# Shaping a nanobody against STAP1

The target comes from isoform 2 of signal-transducing adaptor protein 1 (STAP1), and the binder is a 113-residue nanobody.

Target sequence: MMAKKPPKPAPRRIFQERLKITALPLYFEGFLLVKRSDHQEYKHYWTELRGTTLFFYTDKKSTIYVGKLDIIDLVCLTGQHSTEKNCAKFTLVLPKEEVHVKTENTESGEEWRGFILTVTEVIRFPL

Starting nanobody: DVQLVESGGGLVQPGGSLRLSCAASESISGINFLAWYRQGPGEQRELVAVITSGGITIYADSVKGRFTISRDNAKNMVYLLMSNLRPEDTAVYYCNRLRGEPWGQGTQVTVSS

This is the structural model for those sequences.
């Protein structure tokens, strides 16, 4: 019997998944500090907003995400007027999770907030 | 803050075209996300189209392929070119920054056969 430790994607499956992801429109990308509901502290990710999904990578060159967050059901985005001296800080409020975000700087913070709001307010699945 | 004044609305037949204009009171080059919204009778205001300072455009599914948002930073203008208009496009159209306030008076678009 070839029962193994928790499955990891085969190279072909990883390639197929990457093709599906890259077919999505890429709206914005950059480094974020992200604190999800199961995190004890902020984690540093290269992050892509594609379609209505944030994909988190360990670094800019990675092609395999280590986490993702679908934001189609975003309830609100708080803290858009609350900035630290050198970054923007906001919270994505989802039905079952609050995700805290710090951006690289205030300029990218405006871009992140703008694209997140745009995709959740304009792009919807058909009713 | 910046004031945005909508114009160019009117009465048009289904299948027709209309170009809305939005004149800004000051430079829009520093405003990354500019948008058109609309509000039909008894409805909530909805986001229709967004354009970024980098020229990226995003549209609501209901208007995709028919509407084109553009901006002219030199003239401080934002435009919405509407084509193949349908009765359900009837609304007051507003221009603003994304999630901006206050709202202008808007410009009425009526599509009627």
């Amino acid at each position: 019997m070839m029962a193994k430790k928790p499955p990891k994607p085969a190279p072909r499956r990883i390639f197929q998944e990457r093709l599906k992801i890259t077919a999505l429109p890429l709206y914005f990308e950059g480094f974020l500090l992200v604190k999800r509901s199961d995190h004890q502290e902020y984690k540093h990710y290269w992050t892509e907003l594609r379609g209505t999904t944030l994909f988190f990578y360990t670094d800019k060159k990675s092609t395999i995400y280590v986490g993702k967050l679908d934001i189609i059901d975003l309830v609100c985005l708080t803290g858009q007027h609350s900035t630290e001296k050198n970054c923007a800080k906001f919270t994505l409020v989802l039905p079952k999770e609050e995700v805290h975000v710090k951006t690289e700087n205030t300029e990218s913070g405006e871009e992140w907030r703008g694209f997140i709001l745009t995709v959740t307010e304009v792009i919807r699945f058909p009713l | 803050d910046v004031q945005l004044v909508e114009s160019g609305g009117g009465l048009v037949q289904p299948g027709g075209s209309l170009r809305l204009s939005c004149a800004a009171s000051e430079s829009i080059s520093g405003i990354n996300f500019l948008a058109w919204y609309r509000q039909g009778p008894g409805e909530q205001r909805e986001l229709v189209a967004v354009i970024t300072s980098g020229g990226i455009t995003i549209y609501a599914d209901s208007v995709k392929g028919r509407f084109t948002i553009s901006r002219d930073n030199a003239k401080n203008m934002v435009y919405l070119l509407m084509s193949n208009l349908r009765p359900e496009d009837t609304a007051v159209y507003y221009c603003n920054r994304l999630r901006g306030e206050p709202w202008g008076q808007g410009t009425q678009v009526t599509v009627s056969s």

Residues are numbered sequentially along each chain, not by an antibody scheme. The site centres on a target helix bearing acidic Glu111, tiny Gly114, aromatic Phe115 and Thr118, flanked by Tyr27 on a strand and a loop containing Glu121. At the start, binder Phe33 in CDR1 and Thr52, Ile56 and Ile58 in CDR2 gather around target Phe115, while CDR3's Leu98 rests against target Gly114.

All structures and outcomes here are computed, so each verdict comes from a prediction rather than an assay. Each round mutates the best design so far, the incumbent.

## Round 1: I56T+R99G

The predicted affinity conferred by I56T+R99G exceeds that of the starting design. Binder Thr56 still touches target Phe115. Glycine at 99 gives up arginine's salt bridge to target Glu121 and its packing against Leu117, merely grazing Arg124 as the pose shifts. These contacts do not explain the gain, and neither mutation can be credited alone. Both carry forward.

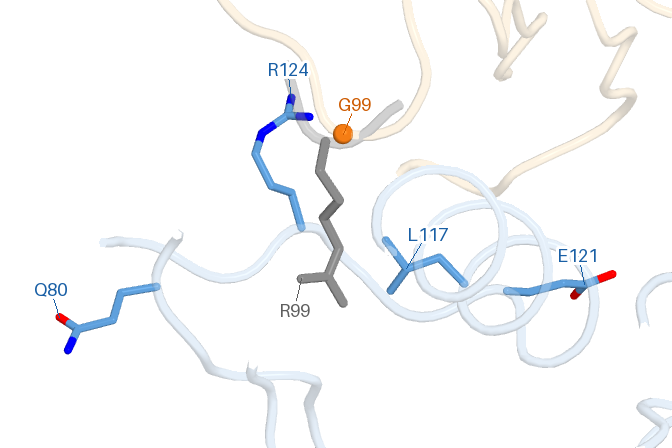
R99G near target Leu117, Glu121 and Arg124, with the old side chain gray, the new orange and target residues blue. Throughout, dashed lines are the polar contacts of just the one model drawn; the text goes by what most predictions agree on, which may be fewer bonds.

## Round 2: I58M

Compared with the incumbent, the binder carrying I58M shows a predicted loss of affinity. Binder Ile58 nestles against target Tyr27, Phe115 and Thr118, whereas the methionine variant cannot be placed reliably. Methionine is also hydrophobic, so shape or flexibility may be the problem. Ile58 stays.

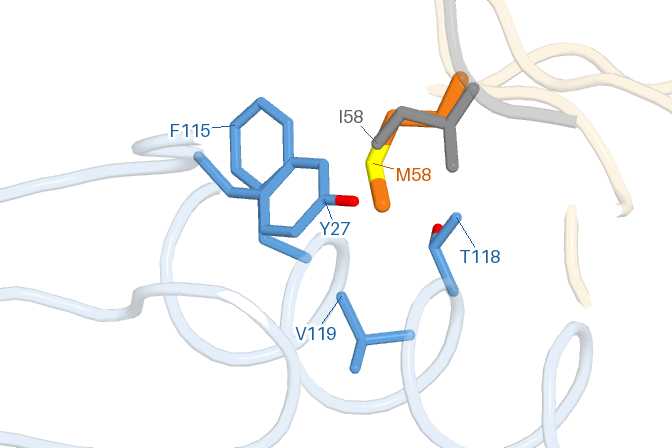
I58M beside target Tyr27, Phe115, Thr118 and Val119.

## Round 3: I58H+G99S

The prediction for I58H+G99S on the target: probable impairment, and a large one. The binder trades Ile58's hydrophobic surface for a polar ring and adds a side chain at Gly99, which only brushes target Arg124. No dependable pose emerges. Disturbed packing at 58 is a plausible but unisolated cause, and both mutations are dropped.

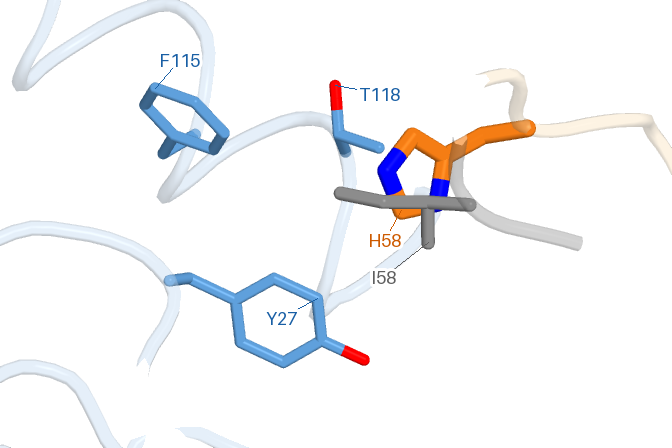
I58H beside target Tyr27, Phe115 and Thr118.

## Round 4: I58L

The I58L variant is predicted to be a weaker binder than the incumbent. Its pose is uncertain, although leucine differs from isoleucine only in where it branches. The target patch of Tyr27, Phe115 and Thr118 seems to distinguish shapes even at equal volume. The incumbent stands.

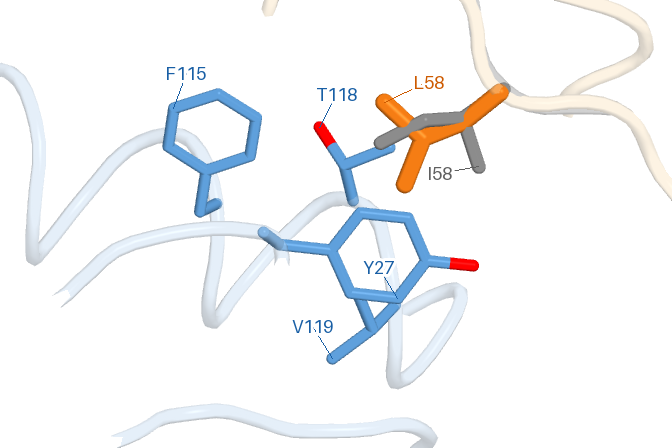
I58L beside target Tyr27, Phe115, Thr118 and Val119.

## Round 5: F33S+I58M

With F33S+I58M, modelled binding suffers badly. No reliable pose results, and the pair is discarded. Binder Phe33 normally covers target Glu111, Gly114 and Phe115, where glycine's lack of a side chain lets a ring approach the helix. The loss exceeds that of I58M alone, suggesting that small, polar serine cannot replace this cover.

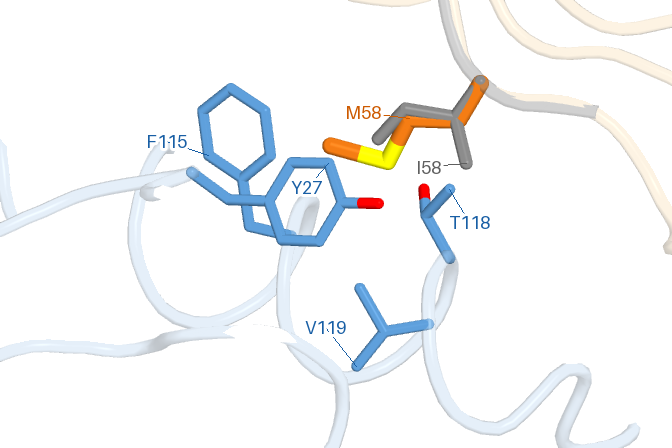
I58M, overlaid on the earlier pose, near target Tyr27, Phe115 and Thr118.

## Round 6: I58T

The computed affinity conferred by I58T trails far behind the incumbent's. Threonine branches like isoleucine but is shorter and carries a hydroxyl. It probably offers too little nonpolar surface to target Tyr27, Phe115 and Thr118, though its own contacts are unresolved. It is not kept.

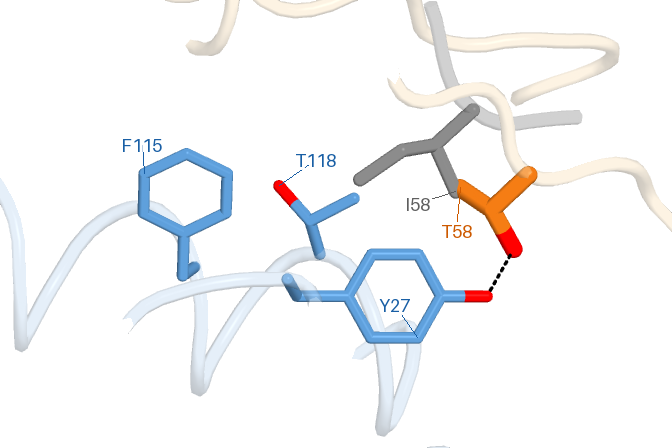
I58T beside target Tyr27, Phe115 and Thr118.

## Round 7: F33K+G100Q

Relative to the incumbent, the binder carrying F33K+G100Q shows a large predicted loss of affinity. Binder Gly100 has no stable contact to lose, while Phe33 lies against the helix. Lysine might seem suited to target Glu111, but it sacrifices the flat ring, and no convincing pose forms. Either mutation may contribute, and neither is retained.

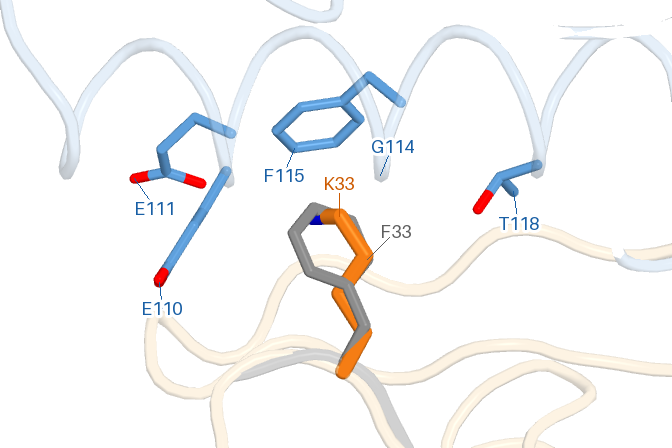
F33K, overlaid on the earlier pose, near target Glu111, Gly114 and Phe115.

## Round 8: T52H

The prediction for T52H on the target: probable improvement, and a large one. Binder Thr52 touches only target Phe115. In a shifted pose, histidine keeps that contact and also packs against and hydrogen-bonds to target Glu111. A polar ring appears well suited to this meeting of aromatic and acidic side chains. His52 joins the incumbent.

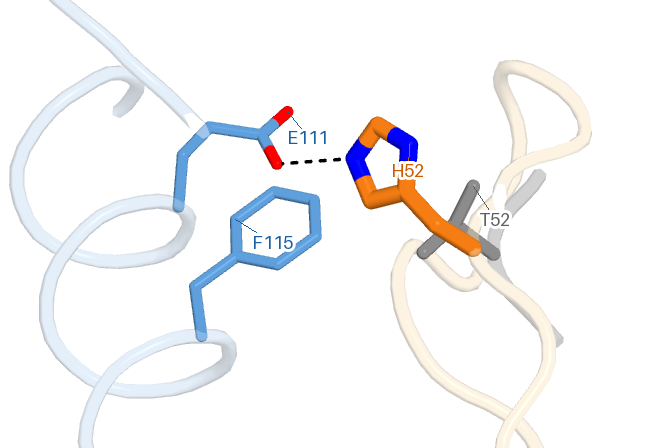
T52H beside target Glu111 and Phe115.

## Round 9: I58Y

The I58Y variant is predicted to be a stronger binder than the incumbent. Tyrosine meets the same target residues, Tyr27, Phe115 and Thr118, but the pose moves: binder Val50 leaves target Thr118, and binder Thr56 leaves target Phe115. The broad, rigid ring may cover the patch well enough to outweigh those losses. Tyr58 carries forward.

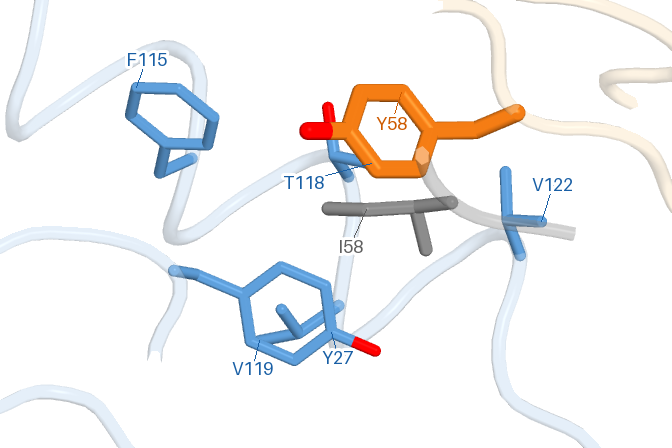
I58Y among target Tyr27, Phe115, Thr118, Val119 and Val122.

## Round 10: L98F+G99K

With L98F+G99K, predicted binding suffers severely. In the incumbent, Leu98 sits against target Gly114 and Leu117, and binder Gly99 skims the latter. Two larger side chains may crowd the helix, but without a trustworthy pose this remains a guess. Both are rejected.

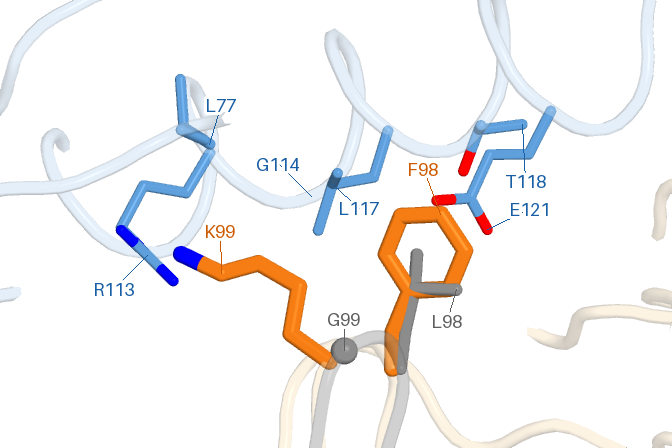
L98F+G99K, overlaid on the earlier pose, near target Arg113, Gly114, Leu117 and Glu121.

## Round 11: G30S+H52T+Y58I

The expected affinity conferred by G30S+H52T+Y58I falls far below the incumbent's. Binder Thr52 loses the hydrogen bond to target Glu111 and hardly reaches Phe115, while binder Ile58 keeps tyrosine's partners and position 30 makes no lasting contact either way. The shifted pose adds packing by binder Leu47, Val50 and Thr56, evidently without compensating. Undoing two earlier gains probably explains the drop, and the incumbent stays.

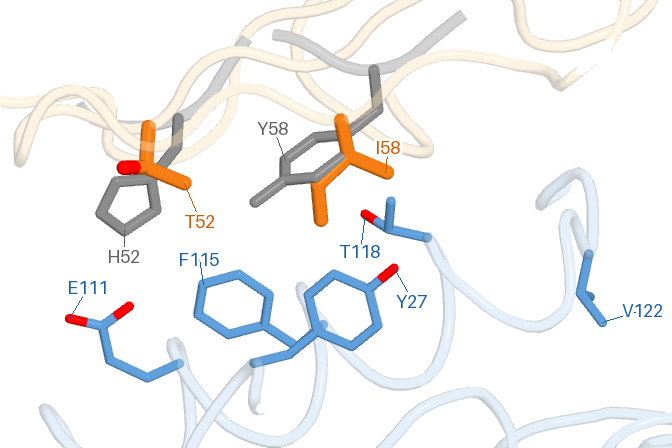
H52T+Y58I near target Tyr27, Glu111, Phe115 and Thr118.

## Round 12: N32L+T57I

Compared with the incumbent, the binder carrying N32L+T57I shows essentially no change in predicted affinity. Binder Leu32 exchanges asparagine's hydrogen bond to target Glu111 for packing against Glu110 and Glu111, perhaps an even trade. Binder position 57 still has no consistent partner, and Tyr58 gains contact with target Ile123. The pair is not adopted.

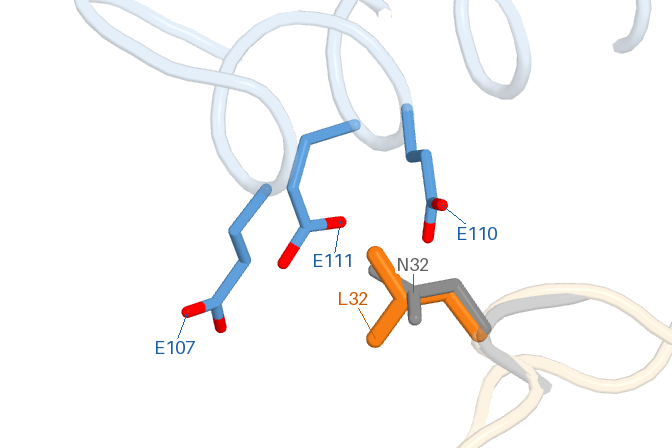
N32L beside target Glu107, Glu110 and Glu111.

## Round 13: F33N+L98V

The prediction for F33N+L98V on the target: probable impairment, by a wide margin. Both mutations shrink binder side chains that cover target Gly114, and the variant has no well-defined pose. Shorter residues plausibly fail to reach this low spot on the helix, although their effects cannot be separated. Neither is kept.

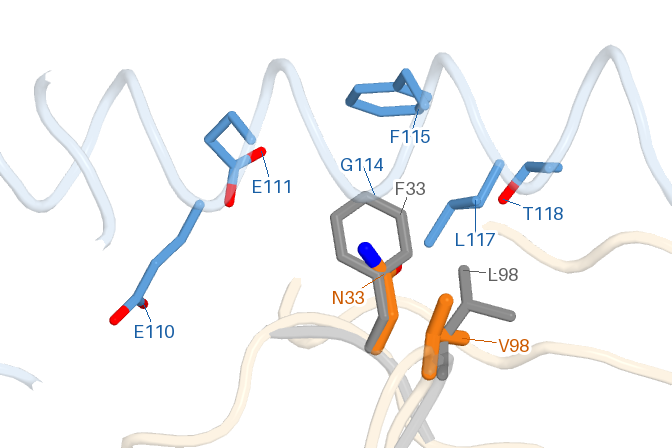
F33N+L98V, overlaid on the earlier pose, near target Glu111, Gly114, Phe115 and Leu117.

## Round 14: F33I+H52K+Y58E

The F33I+H52K+Y58E variant is modelled as a far weaker binder than the incumbent. It removes the binder's rings around target Phe115, including the histidine bonded to Glu111, and brings a negative charge to a largely nonpolar patch. Any of these could matter, and no credible pose distinguishes them. The incumbent holds.

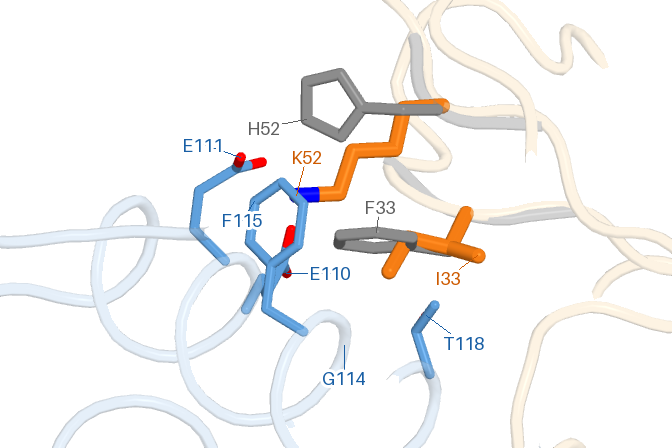
F33I+H52K, overlaid on the earlier pose, near target Glu111, Gly114 and Phe115.

## Round 15: N32L+E101F

As for N32L+E101F, predicted binding is about unaffected. Binder Leu32 again swaps a hydrogen bond for packing against target Glu110 and Glu111, while binder His52 loses its packing against Glu111. Neither glutamate nor phenylalanine at CDR3 position 101 engages the target steadily. The pair is set aside.

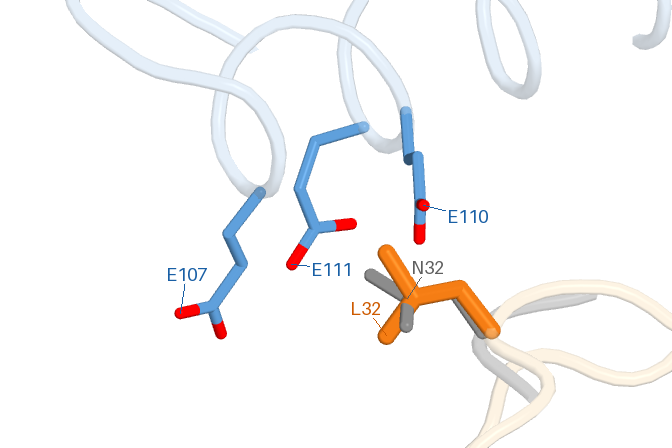
N32L near target Glu107, Glu110 and Glu111.

## Round 16: N32L+G100A+E101F

The predicted affinity conferred by N32L+G100A+E101F exceeds the incumbent's, and all three are kept. Binder Leu32 makes its familiar trade, but the formerly unengaged CDR3 positions now reach the target loop: Ala100 grazes target Arg124, and Phe101 rests on target Pro126.

As the pose shifts, binder Tyr37, Val50 and Thr56 gain contacts with target Ile123, Thr118 and Tyr27, respectively. Binder Tyr58 leaves target Tyr27 and Phe115 and lies against Thr118, Val119 and Glu121, hydrogen-bonding to the last. Only G100A separates this variant from round 15, so alanine appears to help in this background, perhaps by stiffening CDR3 and positioning Phe101.

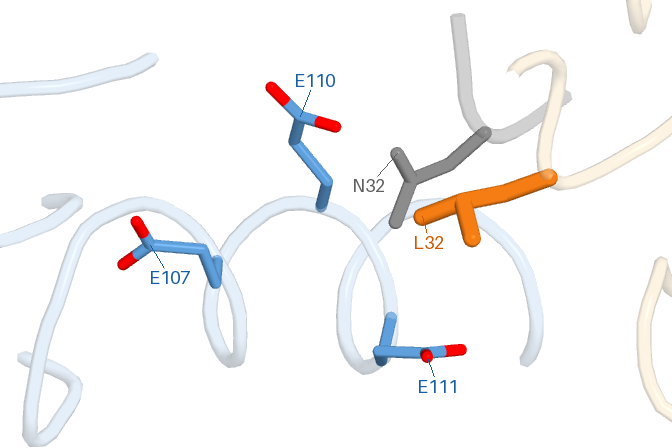
N32L alongside target Glu107, Glu110 and Glu111.

## The resulting design

Round 16 gives the best design overall, carrying N32L+T52H+I56T+I58Y+R99G+G100A+E101F. Its interface is confidently modelled, and its predicted binding is far better than the starting nanobody's.

Final sequence: DVQLVESGGGLVQPGGSLRLSCAASESISGILFLAWYRQGPGEQRELVAVIHSGGTTYYADSVKGRFTISRDNAKNMVYLLMSNLRPEDTAVYYCNRLGAFPWGQGTQVTVSS

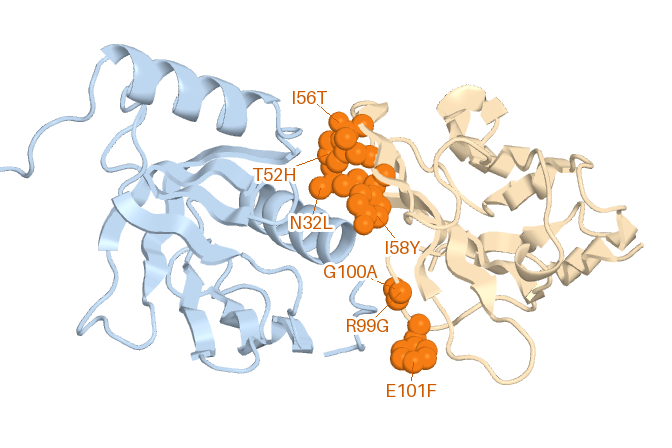
The final complex, with the target pale blue, the binder pale orange and side chains that differ from the start as orange spheres.

## What this target wants

The predictions favor rings along the target helix: binder Phe33 over target Gly114 and Phe115, histidine at 52 to bridge target Glu111 and Phe115, and tyrosine at 58 against target Thr118. Leucine at 98 helps cover target Gly114, though it is only ever varied alongside other mutations.

At the edges, they favor binder Ala100 and Phe101 toward the target loop, in company with Leu32. Position 32 appears to accept either asparagine's hydrogen bond or leucine's packing, and Thr56 with Gly99 is preferred to the starting pair despite the lost salt bridge.

They disfavor methionine, leucine or threonine at binder position 58, as well as the tested combinations that put histidine or glutamate there or replace Phe33, His52 or Leu98.